Side-chain edits in a minibinder against ZapA

The binder covered a long helical surface of the cell division protein ZapA from Bacteroidales. At one end, aromatic and hydrophobic side chains lay among arginines and asparagines. Toward the other ran a strip of valines and leucines bordered by charged residues. The 80-residue binder laid two helices along this surface.

Target sequence: MRDKLNITIRIADQPRMYLSIPPEEEEVVRRAEANINELWRNWTKRFKDKTHGEILAMVAFRFAQLYFDNEARVAEVESLLATLEKDLDERLLGVEAD

Starting binder: GLEEIRKEIKRLKKERNQAFRDIKAWLRKQAQEAIDAKAGEENVKALKKKMRKEFAKWKELEYNLSTKIVDLEAPFVFGQ

A model of the two together, with the target as the first chain:
């Protein structure tokens, strides 16, 4: 029952956040932190006429958009992969796929 | 300049589209080759693992390209 890892992340110029996550998710969480902060750093330099709060909102919006756009393509390929795995099982091993 | 950024965005979008087509074509080819060769159980298991590994690699590429496009597009989306 002790499958949780306690970590700290910092988004943009905000106070540190404390998370309790499954250890296998740490890489993804660190990657999310890094990617948000890279855009935030780049955009604070580029958009000098915007507040840091506005820039953080812009980053959040674009990552939400990215999520939905990427999920559509990922779902298409994953669906194809699942279909091909089923075909392999049925045609070569005689197993009826679920 | 902005023109060079626009060209790079176009190039990255083309690369993303090609990678998307390539992973689908590769997956179909792998499955068809195994069917044609009448692969046995251990070969099918190995192939599924290989296909899942290449799918994961493609997901990484897709995400990295999309993230770079989002970064480069910011001046055009949010009005310089």
């Amino acid at each position: 029952m002790r499958d949780k890892l306690n970590i700290t992340i910092r988004i943009a110029d905000q106070p540190r956040m404390y998370l309790s996550i499954p250890p296998e998710e740490e890489e993804v969480v660190r990657r999310a932190e890094a990617n948000i902060n890279e855009l935030w750093r780049n955009w604070t330099k580029r958009f000098k006429d915007k507040t840091h709060g506005e820039i953080l909102a812009m980053v959040a919006f674009r990552f939400a958009q990215l999520y939905f756009d990427n999920e559509a393509r990922v779902a298409e390929v994953e669906s194809l992969l699942a279909t091909l795995e089923k075909d392999l099982d049925e045609r070569l091993l005689g197993v009826e796929a679920d | 300049g902005l023109e060079e950024i626009r060209k790079e965005i176009k190039r990255l979008k083309k690369e993303r589209n090609q990678a998307f087509r390539d992973i689908k074509a590769w997956l179909r080819k792998q499955a068809q080759e195994a069917i044609d060769a009448k692969a046995g159980e251990e070969n099918v298991k190995a192939l599924k693992k290989k296909m899942r590994k290449e799918f994961a690699k493609w997901k990484e590429l897709e995400y990295n390209l999309s993230t770079k496009i989002v970064d480069l597009e910011a001046p055009f989306v949010f009005g310089q």

All structures and binding effects described here were predicted by computation, and none was measured. Each mutant was compared with the template, meaning the best design up to that point. Edits always refer to binder residues.

The mutant E60→D scored level with the template. On the binder's second helix, both the glutamate and the shorter aspartate formed a salt bridge with target R31, so the charge pairing survived the loss of a methylene group. The edit was not kept.

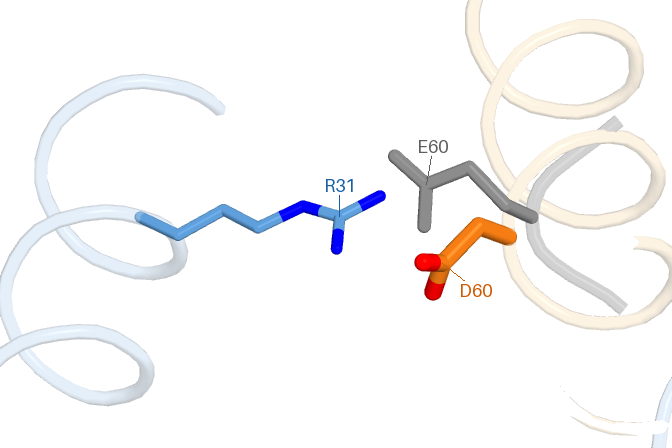
E60→D beside target R31, with the old side chain in gray, the new one in orange and target residues in blue. These views use one predicted model apiece and draw its polar contacts as dashes; the text counts only contacts that most of the models share.

For F78→Y, the predicted effect was neutral. At the end of the second helix, the phenylalanine sat against target W43, F47, M58 and R62. Tyrosine kept this packing and added a hydrogen bond to the backbone of target M58. A buried hydroxyl must give up its bonds to water, which may explain why nothing was gained.

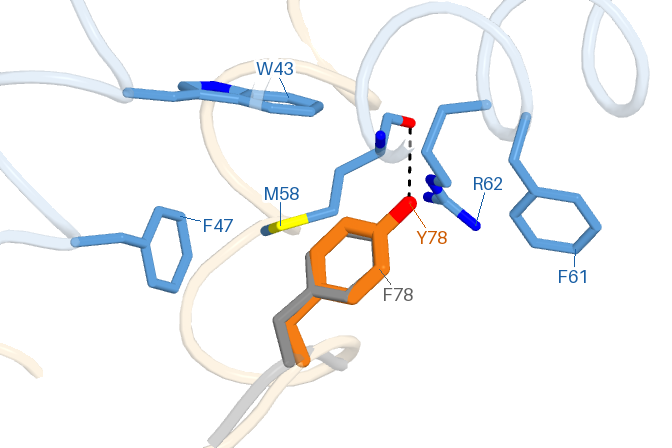
F78→Y among target W43, F47, M58, F61 and R62.

F55→L also left the score about where it was. Midway along the second helix, the ring had touched target V77, E78 and L81. Leucine retained the two hydrophobic partners, while binder K59 picked up a salt bridge to target E78. An aromatic ring seemed dispensable here, but the template kept its phenylalanine.

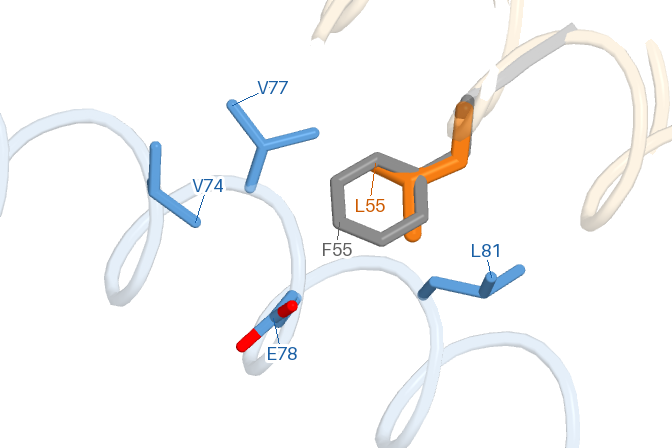
F55→L with target V74, V77, E78 and L81.

The mutant K38→N/E62→D/Y63→T scored about the same as the template. Position 38, in the loop between the binder's helices, only grazed the target with either side chain. Aspartate at 62 preserved the salt bridge to target R73 but not the packing against it. Threonine at 63 gave up the tyrosine's contacts with target R31, N35 and L66. These losses cost surprisingly little, and the contacts did not show why.

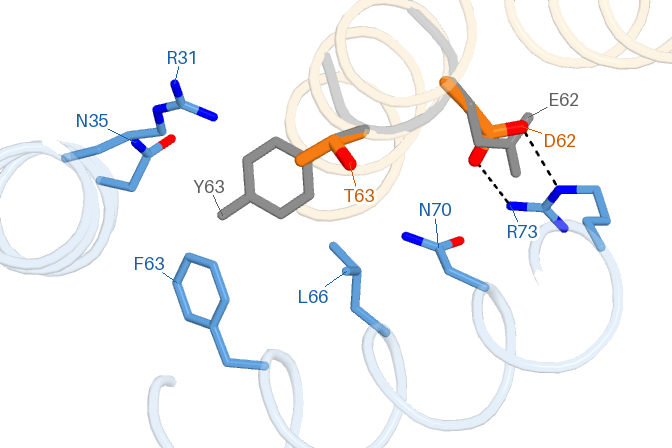
Y63→T and E62→D with target R31, N35, F63, L66, N70 and R73.

I23→F/R28→Y/E60→D made no clear difference to the score. On the first helix, F23 rested on target V77 as isoleucine had, and Y28 reached target L84 as well as L80. D60 again paired with target R31. Binder L27 and A31, however, lost contact with target L81 and L88, so the larger rings may have merely redistributed the packing. None of these edits was carried forward.

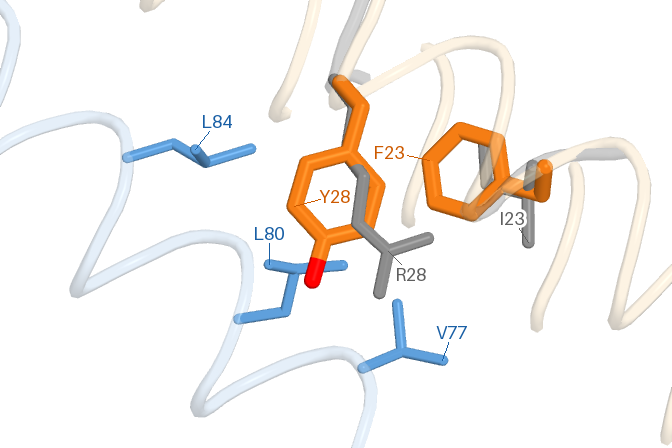
R28→Y and I23→F with target V77, L80 and L84.

The predicted effect of R52→L was negligible. Leucine on the second helix still leaned on target L81 but could not replace the arginine's salt bridge to target E85. Exposed salt bridges often contribute little because water competes for both charges, and this one may have been such a case.

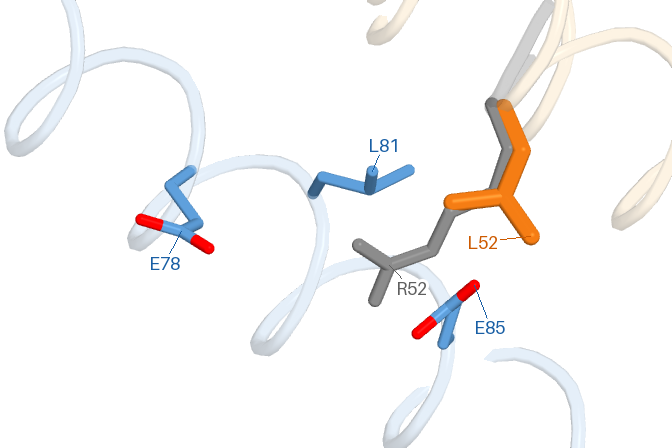
R52→L near target E78, L81 and E85.

Y63→W scored above the template. The tyrosine, on the second helix, had lain against target R31, N35 and L66. Tryptophan kept L66, reached target F63 and hydrogen-bonded to target N35. An indole offers both a broad nonpolar face and an NH donor, which plausibly suited this partly hydrophobic, partly polar site. Since the mutant containing threonine had held its score, the tyrosine had probably been making poor use of the site. W63 became part of the template.

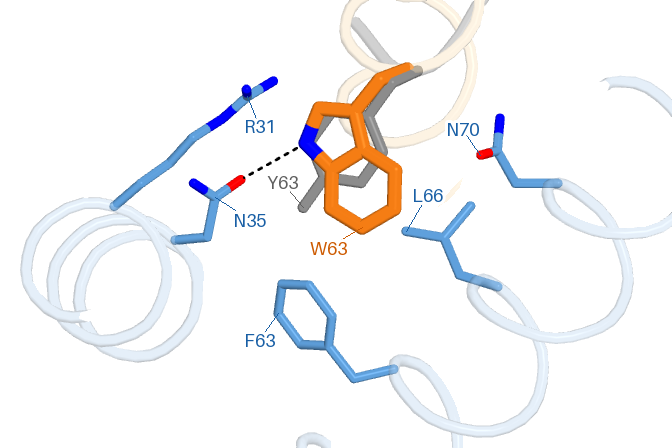
Y63→W with target R31, N35, F63, L66 and N70.

With A34→R, the score was essentially unchanged. Near the end of the first helix, alanine and arginine alike only brushed target L88 and L92. The added charge found no partner beside these leucines, and the template kept its alanine.

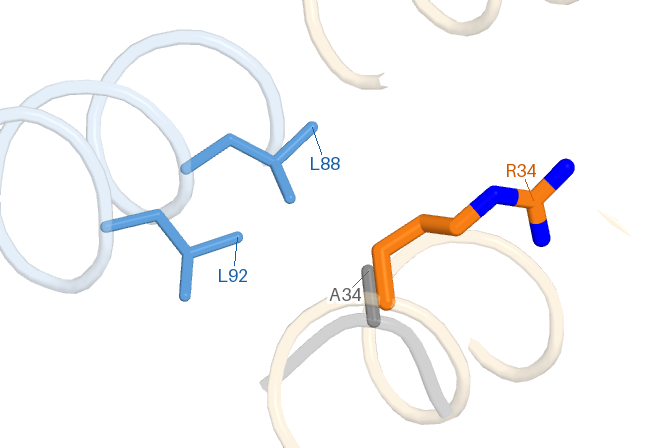
A34→R near target L88 and L92.

R16→L/F55→Y/D71→E had a negative predicted effect. L16, on the first helix, removed a positive charge from beside target R73 while still touching it. Y55 gained a hydrogen bond to target E78 and lost contact with target V74. On the second helix, D71 had hydrogen-bonded to target N42 and W43 and formed a salt bridge with target R46. The longer glutamate kept the bond to N42, lost the links to W43 and R46, and sat near the like charge of target E38. That disruption was a likely cause, although the three edits could not be separated.

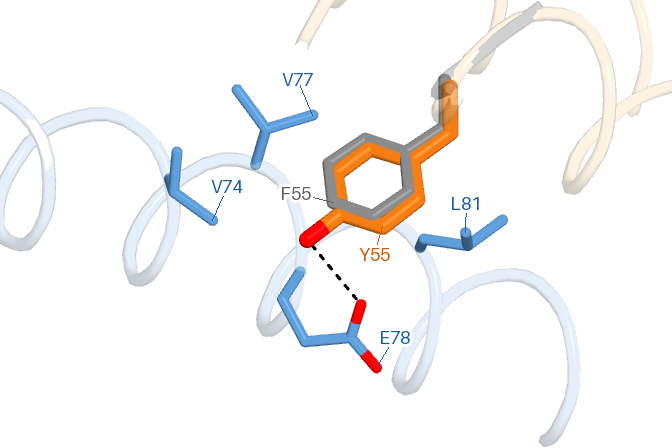
F55→Y with target V74, V77, E78 and L81.

On its own, D71→F scored below the template. The ring packed against target L39 and F63, but the aspartate's polar links to target N42, W43 and R46 all disappeared. Binder W63 also lost its contacts with target N35 and F63. Hydrophobic bulk was apparently a poor substitute for a short carboxylate, and the edit was discarded.

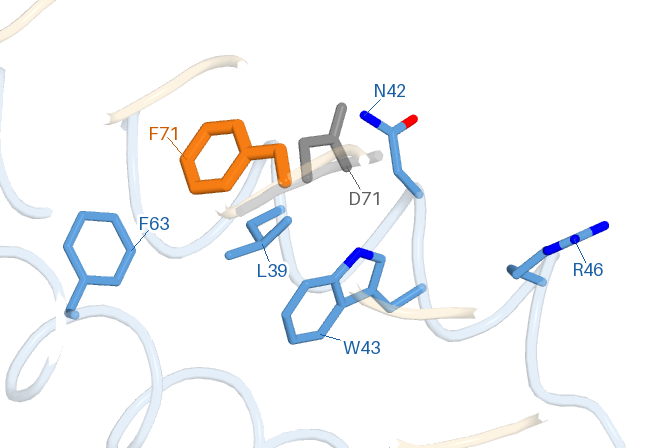
D71→F with target L39, N42, W43, R46 and F63.

The predicted effect of F78→T was negative. Where phenylalanine had nestled against target W43, F47, M58 and R62, threonine made no lasting contact, and binder P75 came away from target R46. A small, partly polar side chain seemed unable to hold this end of the helix in the hydrophobic patch. F78 stayed in the template.

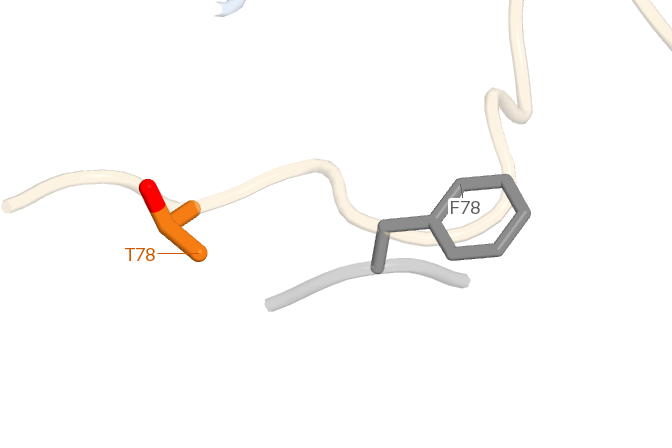
F78→T with the old binder laid onto the new pose and no target residue near enough to be drawn.

The mutant F20→Q/K38→G/E60→D scored above the template. On the first helix, F20 had lain across target R73, E76 and V77. Glutamine kept the valine contact and hydrogen-bonded to target E76, a reasonable match for a mostly charged edge. G38 hardly met the target, though glycine can ease a tight turn, and D60 maintained the bridge to target R31. E60→D had been neutral alone, which pointed toward the other two edits without distinguishing between them. All three entered the template.

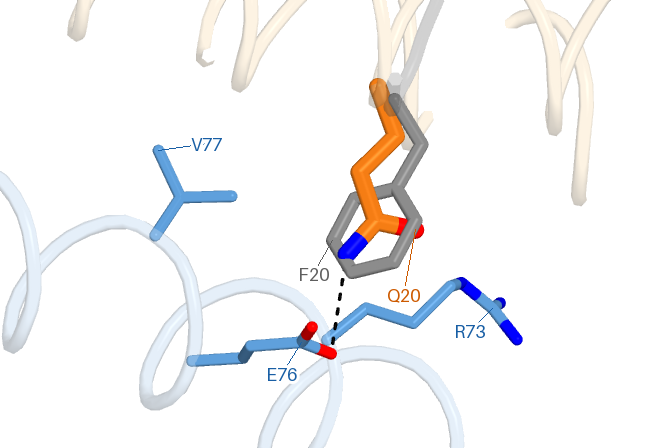
F20→Q with target R73, E76 and V77.

E41→L scored on a par with the new template. At the start of the second helix, glutamate had touched target L93, whereas leucine made no persistent contact. This peripheral position appeared to matter little, and a hydrophobic neighbour was not enough to give the leucine a place to pack.

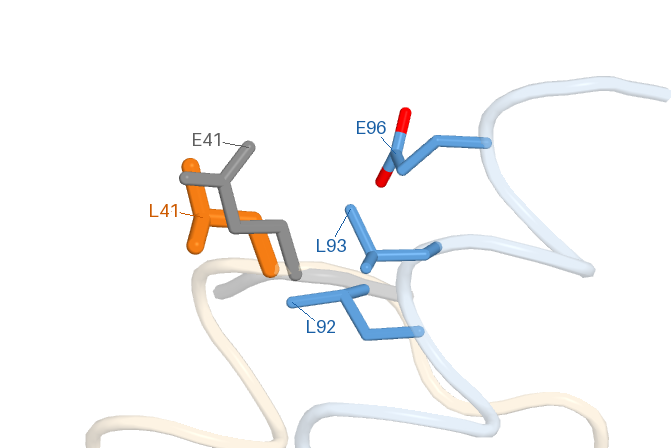
E41→L near target L92, L93 and E96.

For T67→V, the predicted effect was positive. The threonine, one helical turn from binder W63, had only skimmed target N35, L39 and L66. Valine has nearly the same shape, with a methyl in place of the hydroxyl, and it packed against target F63. Removing an unpaired polar group from a largely nonpolar setting probably helped. The gain came even though binder V70 lost contact with target L66 and binder D71 now lay near target E38. V67 was carried forward.

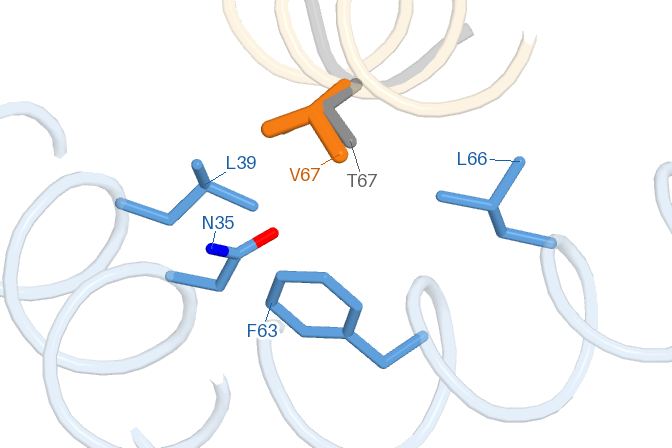
T67→V with target N35, L39, F63 and L66.

E62→A neither raised nor lowered the score appreciably. Alanine gave up the glutamate's packing and salt bridge with target R73, and binder S66 lost its hydrogen bond to the same arginine. Binder Q20 and W58 now packed against it instead, perhaps making up the difference. The template kept E62.

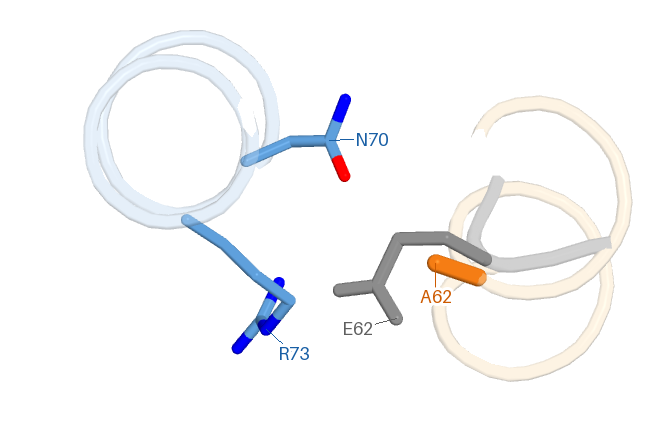
E62→A with target N70 and R73.

F78→Q/G79→A/Q80→L scored below the template. Of the phenylalanine's partners, glutamine retained only target F47. In the binder's tail, G79 had grazed that residue and Q80 had packed on it, but neither replacement stayed in contact with the target. Binder D71 also lost a backbone hydrogen bond involving target R46. The result echoed that of threonine at 78, though the tail edits may have shared the blame.

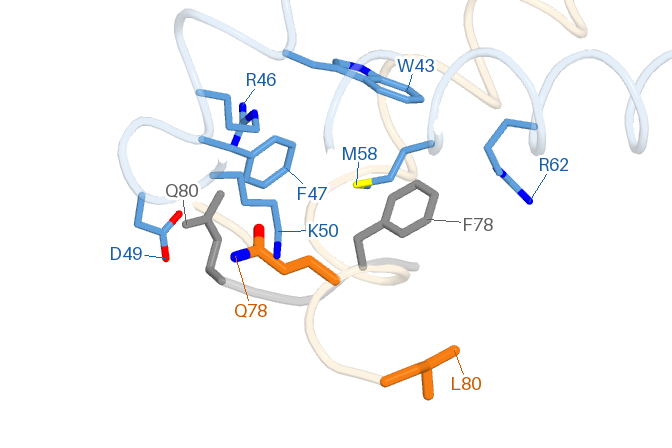
F78→Q and Q80→L with target W43, R46, F47, M58 and R62.

The mutant A34→I/S66→G/F78→V came out roughly even with the template. I34 reached target L88, while binder A31 and I35 lost their contacts with target L88 and L92. G66, in the second helix, gave up the serine's packing on target L66 and its hydrogen bond to target R73, which bonded to binder N17 and Q20 instead. V78 still touched target W43, F47 and M58. Its contrast with the similarly sized threonine suggested that nonpolar character mattered more than size at 78, although the other edits could have masked a cost. The template was unchanged.

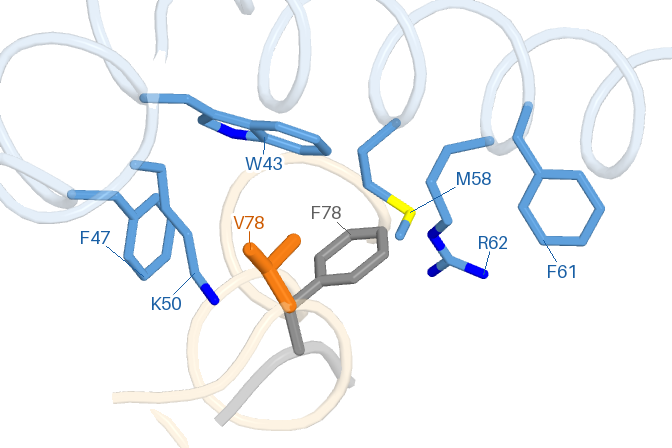
F78→V among target W43, F47, M58, F61 and R62.

F78→W had no clear predicted effect. The indole kept target F47, M58 and R62 and traded target W43 for F61, while binder D71 lost backbone hydrogen bonds involving target W43 and R46. The patch seemed to accommodate a larger hydrophobic group without rewarding it, so F78 remained.

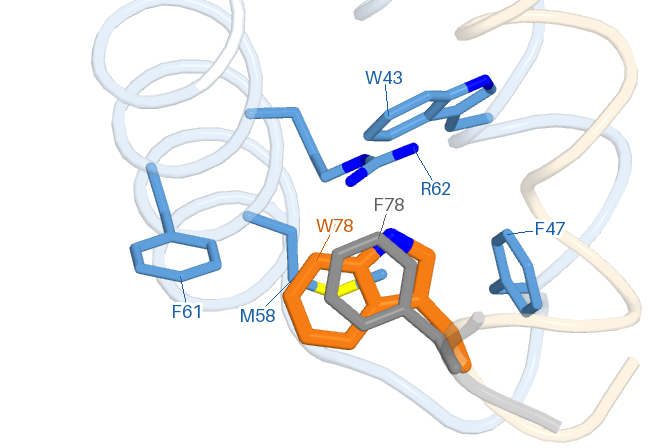
F78→W among target W43, F47, M58, F61 and R62.

D71→R/A74→V/Q80→E scored far below the template. Arginine formed a salt bridge with target E38 and a hydrogen bond to target N35, but abandoned the aspartate's bonds to target N42, W43 and R46. V74 touched target W43 and F47 as alanine had, and E80 slackened the tail's contact with F47. Further along the helix, binder D60 lost target R31, and binder W63 lost target N35 and F63. The charge reversal was the likeliest cause, given the other results at 71, but it was not tested alone.

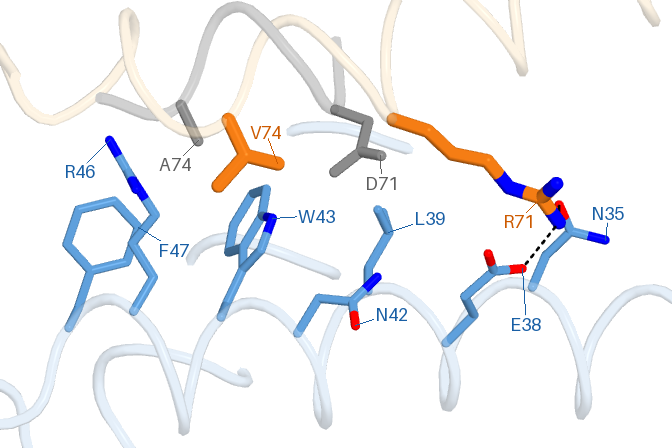
D71→R and A74→V with target N35, E38, L39, N42, W43, R46 and F47.

The best design overall carried F20→Q/K38→G/E60→D/Y63→W/T67→V. It scored far above the starting binder, and its interface was predicted with confidence.

Final binder: GLEEIRKEIKRLKKERNQAQRDIKAWLRKQAQEAIDAGAGEENVKALKKKMRKEFAKWKDLEWNLSVKIVDLEAPFVFGQ

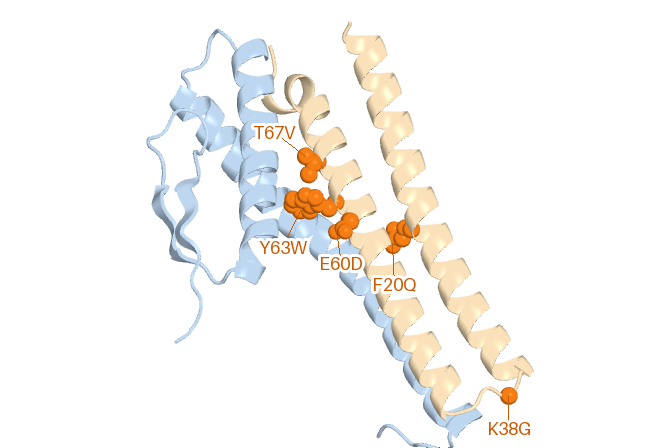
The final complex, with the target in pale blue, the binder in pale orange and the side chains that differ from the start as orange spheres.

The predictions favored a binder whose second helix closely matched the target's mixed aromatic and polar surface. Tryptophan at binder position 63 and valine at 67 each improved predicted binding, both packing on target F63, with the indole also bonding to target N35. Position 71 favored aspartate, which bonded to target N42 and W43 beside R46; every mutant with a longer, aromatic or positive side chain there scored lower. Position 78 favored a hydrophobic group against the patch formed by target W43, F47 and M58. Phenylalanine sufficed, tyrosine and tryptophan were tolerated, as was valine alongside other edits, and mutants with threonine or glutamine fell behind.

Along the target's strip from V77 to L93, binder I23, L27, V44, L47, M51 and F55 supplied hydrophobic packing, and adding bulk nearby brought no predicted gain. Glutamine at 20 and glycine at 38 were favored as part of a set, while the salt bridges from binder positions 52 and 62 could each be given up at little cost. Above all, the predictions favored keeping the polar network at 71 and the nonpolar contact at 78, and avoiding edits that traded either away for a new contact elsewhere.